A binder for this site faces a mixed chemical problem: exposed strands place greasy isoleucine and valine side chains beside charged glutamates, lysines and arginines. It has to cover the former without burying the latter unpaired. The target is a DUF2845 domain-containing protein from an unclassified Dyella, possibly one domain of it, and the binder is a nanobody.

Target sequence: MRRLVLMSVLALASVAAHAASTLRIGSQVLTVGESASRAIQLLGEPSFKEPIETRHGGYVGQRWQYQRENSQVTTLTVIGGKVTKIEELSN

Starting nanobody: QVQLQESGGGLVQPGGSLRLSCAASGSISSDHIWGWYRQAPGKQREPVAISAPGGNNIYAEPVKGRFTISRDNAQNKVYLQMNSLKPEDTAVYYCWLLEDGSTTASWGQGTQVTVSS

This is the structural model for those sequences.
């Protein structure tokens, strides 16, 4: 329900989640393969953490969501202490 | 739900090689994250290798330079080439797959790798 409302608000722009190998943060860059500690150094604590588990409850990693300016969201997939995926929802 | 089946484990001498395979049911996207974990007796599971989107491969330090993860999206498979094997690599190796946008990973049954004289 809420996801549909959010997508409706963004329908006037071509909105897509984009997987990228890098994320620019001012003059700094976060790159896939870097440590979770580096991500915290650059972005701070995430707004929201969500565990990634197997169907039987085995821990795999986490998704870290960052509320950015203008209602933009950056999501990091953190597995084994490393950033494995960077997704940006723009516009 | 995607189901995973590992194969290629076995007994090998130190210095030897093995290639593990993991086959998935259903179509696999380039946006999926695949990986391998391992668990030795009496130890916690530990990450081994991750095939991330964009051709990004990530390795745990103990295996860097010796193991290579790869994927074949057309055949819905991921592989782990293990070279220069050591007794410390003895473990059950599990394949896992995380679909794009999911917080629930698929997990295989595991394949035993034993490195012993």
């Amino acid at each position: 329900m809420r996801r549909l409302v959010l997508m409706s608000v963004l329908a006037l722009a071509s909105v897509a989640a984009h997987a990228a190998s890098t994320l620019r943060i001012g003059s700094q860059v976060l790159t896939v393969g870097e440590s979770a500690s580096r991500a915290i150094q650059l972005l701070g604590e995430p707004s929201f953490k969500e565990p990634i588990e197997t169907r039987h409850g085995g821990y795999v990693g986490q998704r870290w969501q960052y509320q950015r300016e203008n209602s933009q969201v950056t999501t990091l997939t953190v597995i084994g202490g490393k950033v494995t995926k960077i997704e940006e929802l723009s516009n | 739900q995607v189901q995973l089946q590992e194969s290629g484990g076995g007994l090998v001498q130190p210095g030897g090689s093995l290639r593990l395979s993991c086959a998935a049911s259903g179509s696999i996207s380039s946006d999926h994250i695949w990986g391998w974990y391992r668990q030795a007796p009496g130890k916690q599971r530990e990450p081994v290798a991750i095939s991330a989107p964009g051709g990004n491969n990530i390795y745990a330090e103990p295996v860097k330079g010796r193991f290579t993860i790869s994927r074949d999206n057309a055949q819905n498979k991921v592989y782990l080439q293990m070279n220069s094997l050591k007794p410390e690599d003895t473990a059950v190796y599990y394949c896992w797959l995380l679909e794009d946008g999911s917080t629930t990973a698929s997990w295989g049954q595991g394949t035993q790798v034993t490195v012993s004289s």

Nothing here is measured: the structures are computed, and every effect on binding is a model's judgment of the interface. Numbering runs sequentially along each chain, not by an antibody scheme. Each candidate adds mutations to the parent, the best nanobody so far.

## Positions 31 and 103

In CDR1, Asp31 makes a backbone hydrogen bond with target Lys85. In CDR3, Thr103 touches target Glu50 and pairs backbones with target Glu53. What do Asp31Gly and Thr103Trp do?

The candidate scores below the parent and has no reliable pose. Glycine may loosen CDR1, or tryptophan may be too bulky.

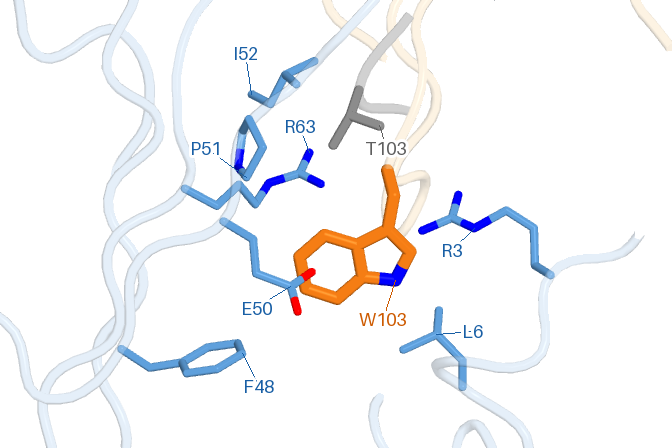
Thr103Trp near target Glu50, Ile52 and Arg63, with the old side chain gray, the new one orange and target residues blue. In every panel, a dashed line is a polar contact in that particular model; the text goes by what most predictions agree on, which may be fewer bonds.

## Positions 58 and 104

Ile58 in CDR2 rests on target Gly33, Lys82 and Thr84, and Thr104 in CDR3 on target Arg55. How do Ile58Glu and Thr104His fare?

Predicted binding is much weaker, and the model cannot settle on a placement. Glutamate may put charge where a nonpolar surface is needed, though histidine could also contribute.

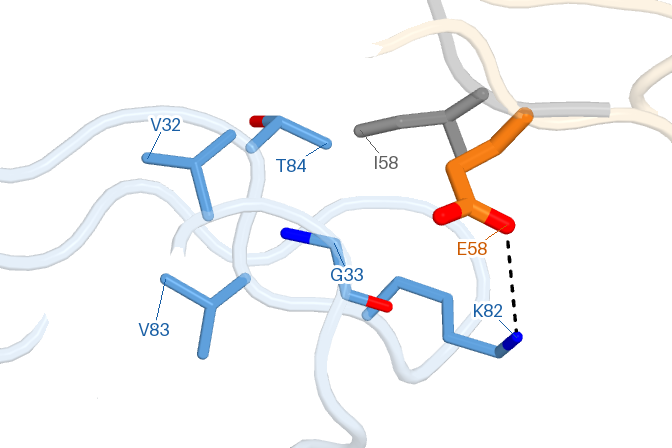
Ile58Glu beside target Val32, Gly33, Lys82 and Thr84.

## Positions 52 and 96

Ala52 in CDR2 touches target Thr84, while Trp96 in CDR3 covers target Val60 and Ile79. What follows from Ala52Gly with Trp96Tyr?

The modelled interface deteriorates, leaving the pose uncertain. Both mutations shrink a side chain, probably reducing nonpolar coverage.

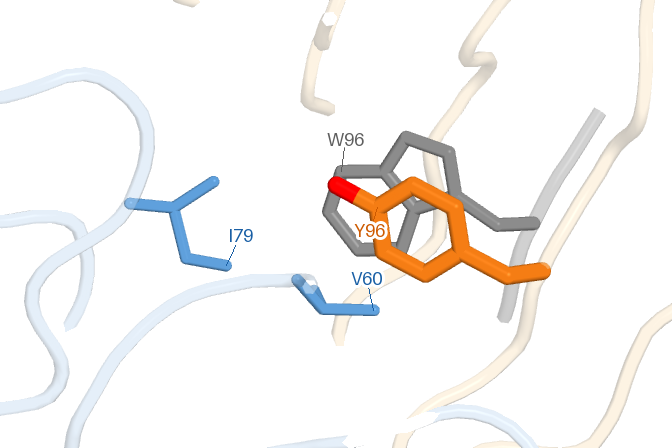
Trp96Tyr beside target Val60 and Ile79.

## Positions 56 and 104

Asn56 in CDR2 hydrogen-bonds to target Ser21 and touches target Val32; Thr104 meets target Arg55. How does the model judge Asn56Gln with Thr104Pro?

It finds this candidate less likely to bind and offers no dependable pose. Glutamine may overreach the serine, and proline may distort the stretch of CDR3 that pairs with the target's backbone.

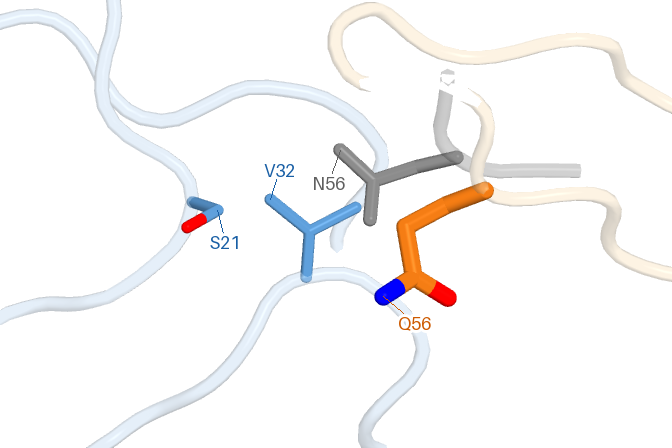
Asn56Gln near target Ser21 and Val32.

## Positions 58 and 100

Ile58 lies against target Gly33, Lys82 and Thr84. Asp100 in CDR3 forms a salt bridge with target Lys85, close to the like charge of target Glu87. What happens with Ile58Thr and Asp100Ser?

The pair is expected to reduce affinity sharply, and no convincing complex emerges. Threonine offers less nonpolar surface, and serine may be too short to reach the lysine.

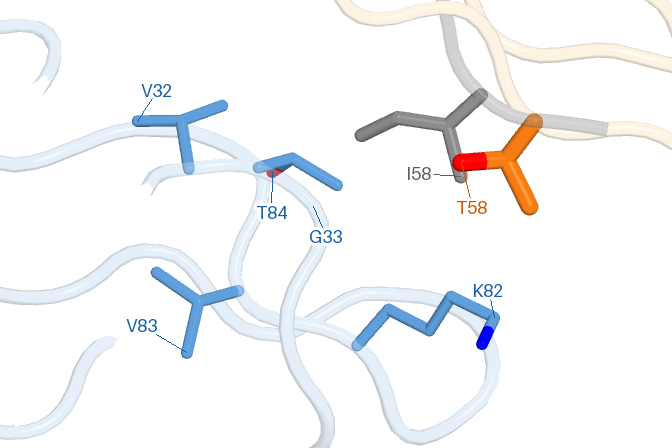
Ile58Thr beside target Val32, Gly33, Lys82 and Thr84.

## Positions 31 and 98

Asp31 has its backbone bond with target Lys85, and Leu98 in CDR3 sits on target Ile52. Where do Asp31Leu and Leu98Tyr leave the design?

It scores far below the parent, with its placement unresolved. Tyrosine may crowd a spot that fits leucine, or position 31 may prefer a small polar side chain.

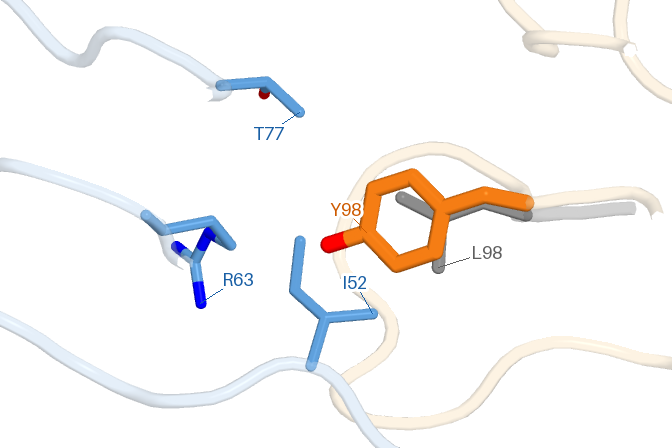
Leu98Tyr near target Ile52, Arg63 and Thr77.

## Positions 100 and 104

Asp100 pairs with target Lys85, and Thr104 leans on target Arg55. What is the effect of Asp100Glu with Thr104Ala?

The candidate is predicted to bind more weakly and lacks a trustworthy pose. Glutamate might carry its charge nearer target Glu87, while alanine gives up threonine's strand-favoring branch.

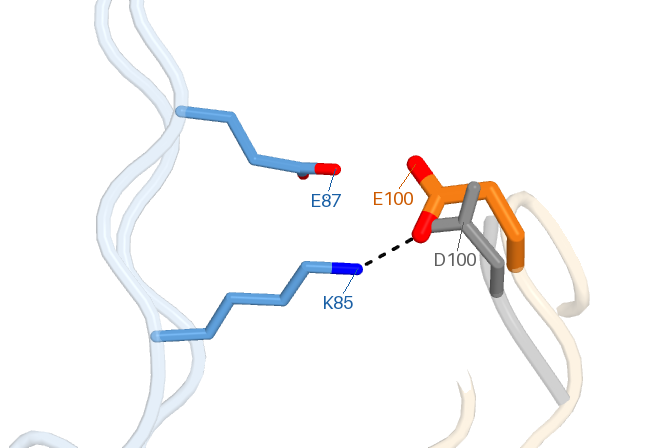
Asp100Glu near target Lys85 and Glu87.

## Positions 100 and 103

Asp100 sits by target Lys85 and Glu87, and Thr103 contacts target Glu50 and Glu53. What do Asp100His and Thr103Ser bring?

The candidate scores about level with the parent, which stays in place. His100 hydrogen-bonds to target Lys85, while Ser103 bonds to target Glu50 and retains the backbone pairing. Binder Ser102 gains a backbone bond with target Arg63. These bonds, plus relief of the repulsion from target Glu87, may offset the lost salt bridge.

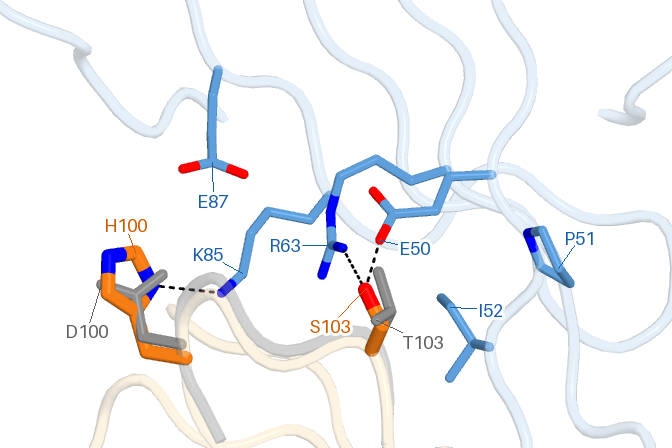
Thr103Ser and Asp100His near target Glu50, Arg63, Lys85 and Glu87.

## Positions 33 and 103

Ile33 in CDR1 touches target Thr77 and Lys85, while Thr103 lies along target Glu50 and Glu53. How do Ile33Leu and Thr103Leu compare?

The modelled interface improves, and this candidate becomes the parent. Leu33 adds target Thr84 to its contacts, Leu103 adds target Arg63, and binder Gly101 makes a backbone bond with that arginine. A few contacts disappear, including binder Trp96 with target Val60. The leucines probably cover more of the carbon portions of these polar neighbors, although neither can be credited alone.

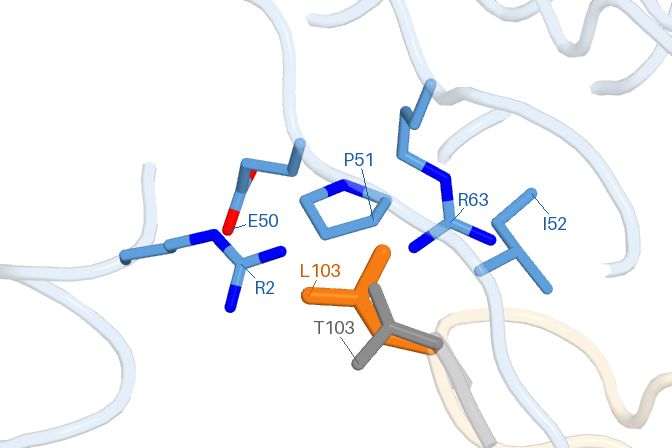
Thr103Leu among target Glu50, Pro51, Ile52 and Arg63.

## Positions 31 and 54

Asp31 bonds through its backbone with target Lys85, and Gly54 in CDR2 only grazes target Ser21. What comes of Asp31Asn with Gly54Leu?

Tighter binding is predicted, so both mutations carry forward. Asn31 preserves the backbone bond, suggesting that it needs no negative charge. Leu54 reaches target Ala20, plausibly adding hydrophobic contact where glycine offered none.

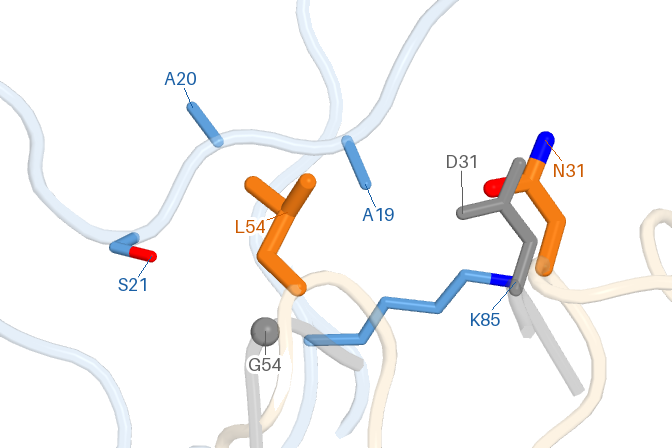
Asp31Asn and Gly54Leu with target Ala19, Ala20, Ser21 and Lys85.

## Positions 102 and 105

In CDR3, Ser102 has a backbone bond with target Arg63, and Ala105 pairs backbones with target Glu53. How do Ser102Phe and Ala105Arg perform?

By the model, this candidate is far less likely to bind, and its pose is in doubt. Arginine would bring charge toward the greasy target Val60 and Ile79, and phenylalanine may disturb the loop.

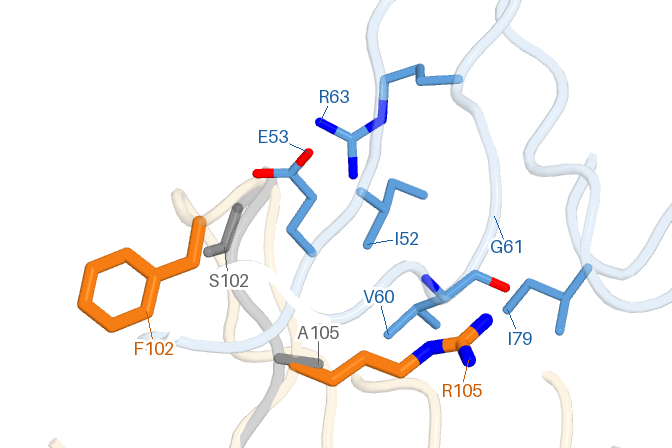
Ala105Arg and Ser102Phe laid onto the parent's pose, near target Glu53, Val60, Arg63 and Ile79.

## Positions 56 and 104 again

Asn56 contacts target Ser21 and Val32, and Thr104 contacts target Arg55. What do Asn56Met and Thr104Ser change?

Expected affinity falls steeply. Met56 touches both target residues but loses the hydrogen bond, and Ser104 merely brushes target Glu53, Thr54 and Arg55. Losing either the bond or threonine's packing could be responsible.

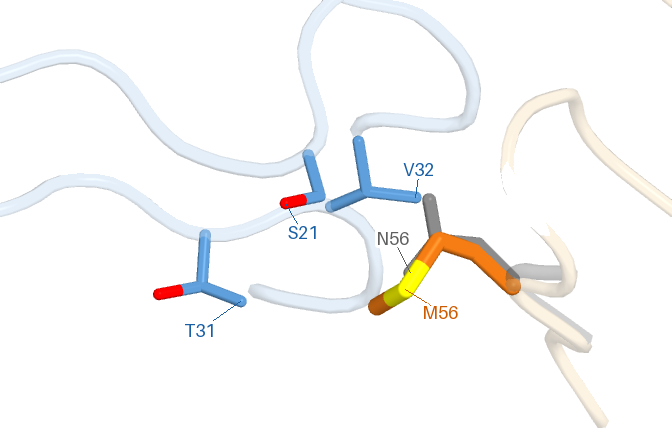
Asn56Met near target Ser21, Thr31 and Val32.

## Positions 104 and 105

Thr104 rests on target Arg55, next to Ala105 and its backbone pairing with target Glu53. What results from Thr104Ile with Ala105Met?

The candidate scores above the parent and replaces it. Ile104 still meets target Arg55, and Met105 keeps the pairing while extending onto target Val60 and Ile79. That nonpolar coverage may outweigh losses elsewhere, including the hydrogen bond from binder Tyr37 to the backbone of target Val60. Isoleucine also shares threonine's branching at the beta carbon, which suits an extended strand.

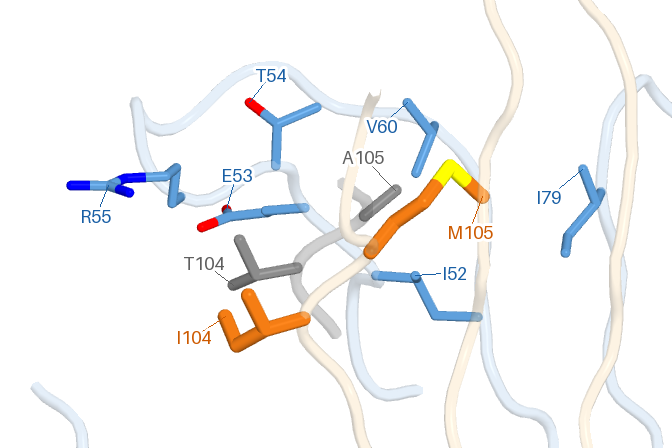
Ala105Met and Thr104Ile along target Glu53, Arg55, Val60 and Ile79.

## Positions 32 and 57

Neither His32 in CDR1 nor Asn57 in CDR2 touches the target consistently. What do His32Asp and Asn57Thr do?

They are expected to enhance affinity, and both join the parent. Neither new residue makes a lasting target contact, so the contacts do not explain the gain.

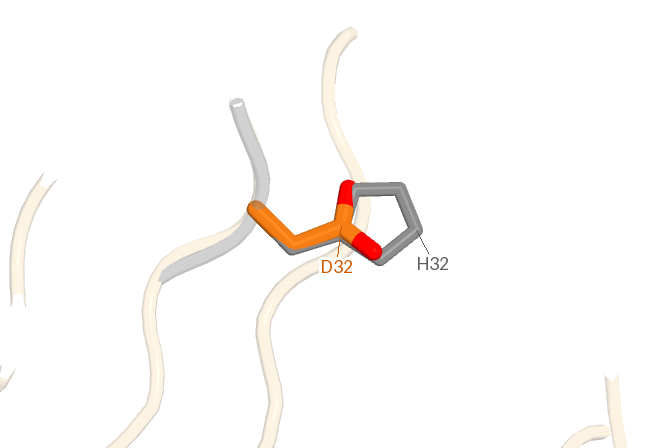
His32Asp, with no target residue close enough to draw.

## Positions 53 and 103

Pro53 in CDR2 lies against target Lys85. Leu103 covers target Glu50 and Arg63 and pairs backbones with target Glu53. How do Pro53Glu and Leu103Lys turn out?

The modelled interface deteriorates badly, despite new salt bridges from binder Glu53 to target Lys85 and from binder Lys103 to target Glu50. Position 103 loses target Arg63, as does binder Gly101, and binder Leu33 loses target Thr84. Exposed ion pairs may not repay the lost packing and proline's rigidity, and lysine may repel the arginine.

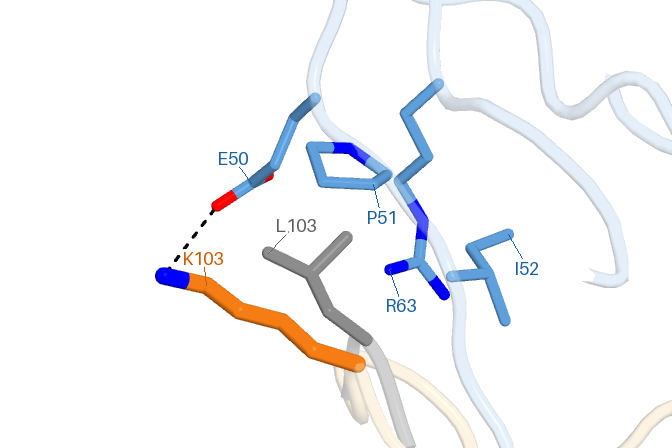
Leu103Lys among target Glu50, Ile52 and Arg63.

## Positions 53 and 98

Pro53 touches target Lys85, and Leu98 touches target Ile52. What is the verdict on Pro53Gly with Leu98Val?

The candidate is predicted to bind much more weakly. Gly53 has no consistent contact, and Val98 only skims target Ile52 and Ile79. Both side chains seem too short for the job, and glycine may also slacken CDR2.

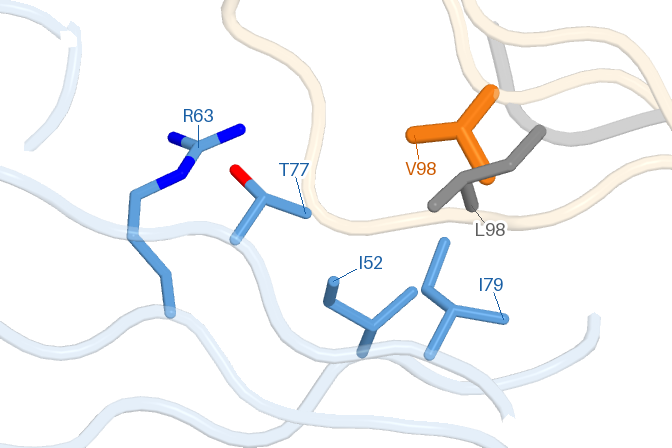
Leu98Val near target Ile52, Arg63, Thr77 and Ile79.

## What the target asks of a binder

The best design carries Asp31Asn, His32Asp, Ile33Leu, Gly54Leu, Asn57Thr, Thr103Leu, Thr104Ile and Ala105Met. It scores far above the starting nanobody, and its predicted interface is confident.

Final nanobody: QVQLQESGGGLVQPGGSLRLSCAASGSISSNDLWGWYRQAPGKQREPVAISAPLGNTIYAEPVKGRFTISRDNAQNKVYLQMNSLKPEDTAVYYCWLLEDGSLIMSWGQGTQVTVSS

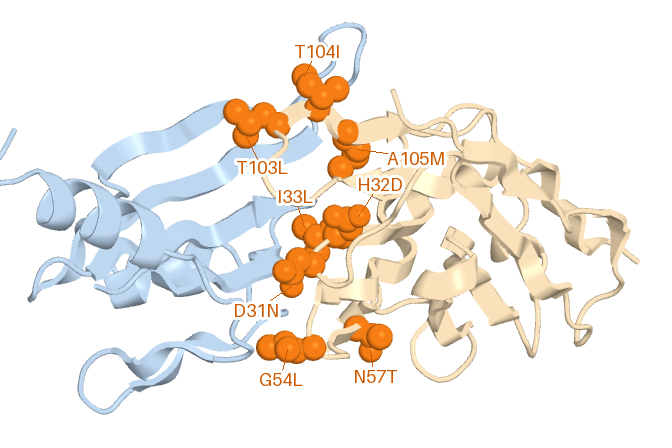
The final complex, with the target pale blue, the binder pale orange and side chains that differ from the start as orange spheres.

Because mutations come in pairs, single-position preferences are inferences. The predictions favor a CDR3 whose residues 103 and 105 pair backbones with target Glu53, with leucine at 103 over target Glu50 and Arg63 and a beta-branched residue at 104. They favor nonpolar cover for target Ile52, Val60 and Ile79, supplied by binder Leu98, Met105 and Trp96. In the other loops, binder Leu33, Pro53 and Ile58 cover the target's surface around Thr84 and Lys85, and binder Leu54 reaches target Ala19 and Ala20.

The favored polar residues are asparagine at 31, asparagine at 56 for target Ser21, and aspartate, or perhaps histidine, at 100 for target Lys85. The model disfavors candidates that shrink packing side chains, put large aromatics at 98, 102 or 103, or place charges at 53, 58, 103 or 105, even when a salt bridge forms.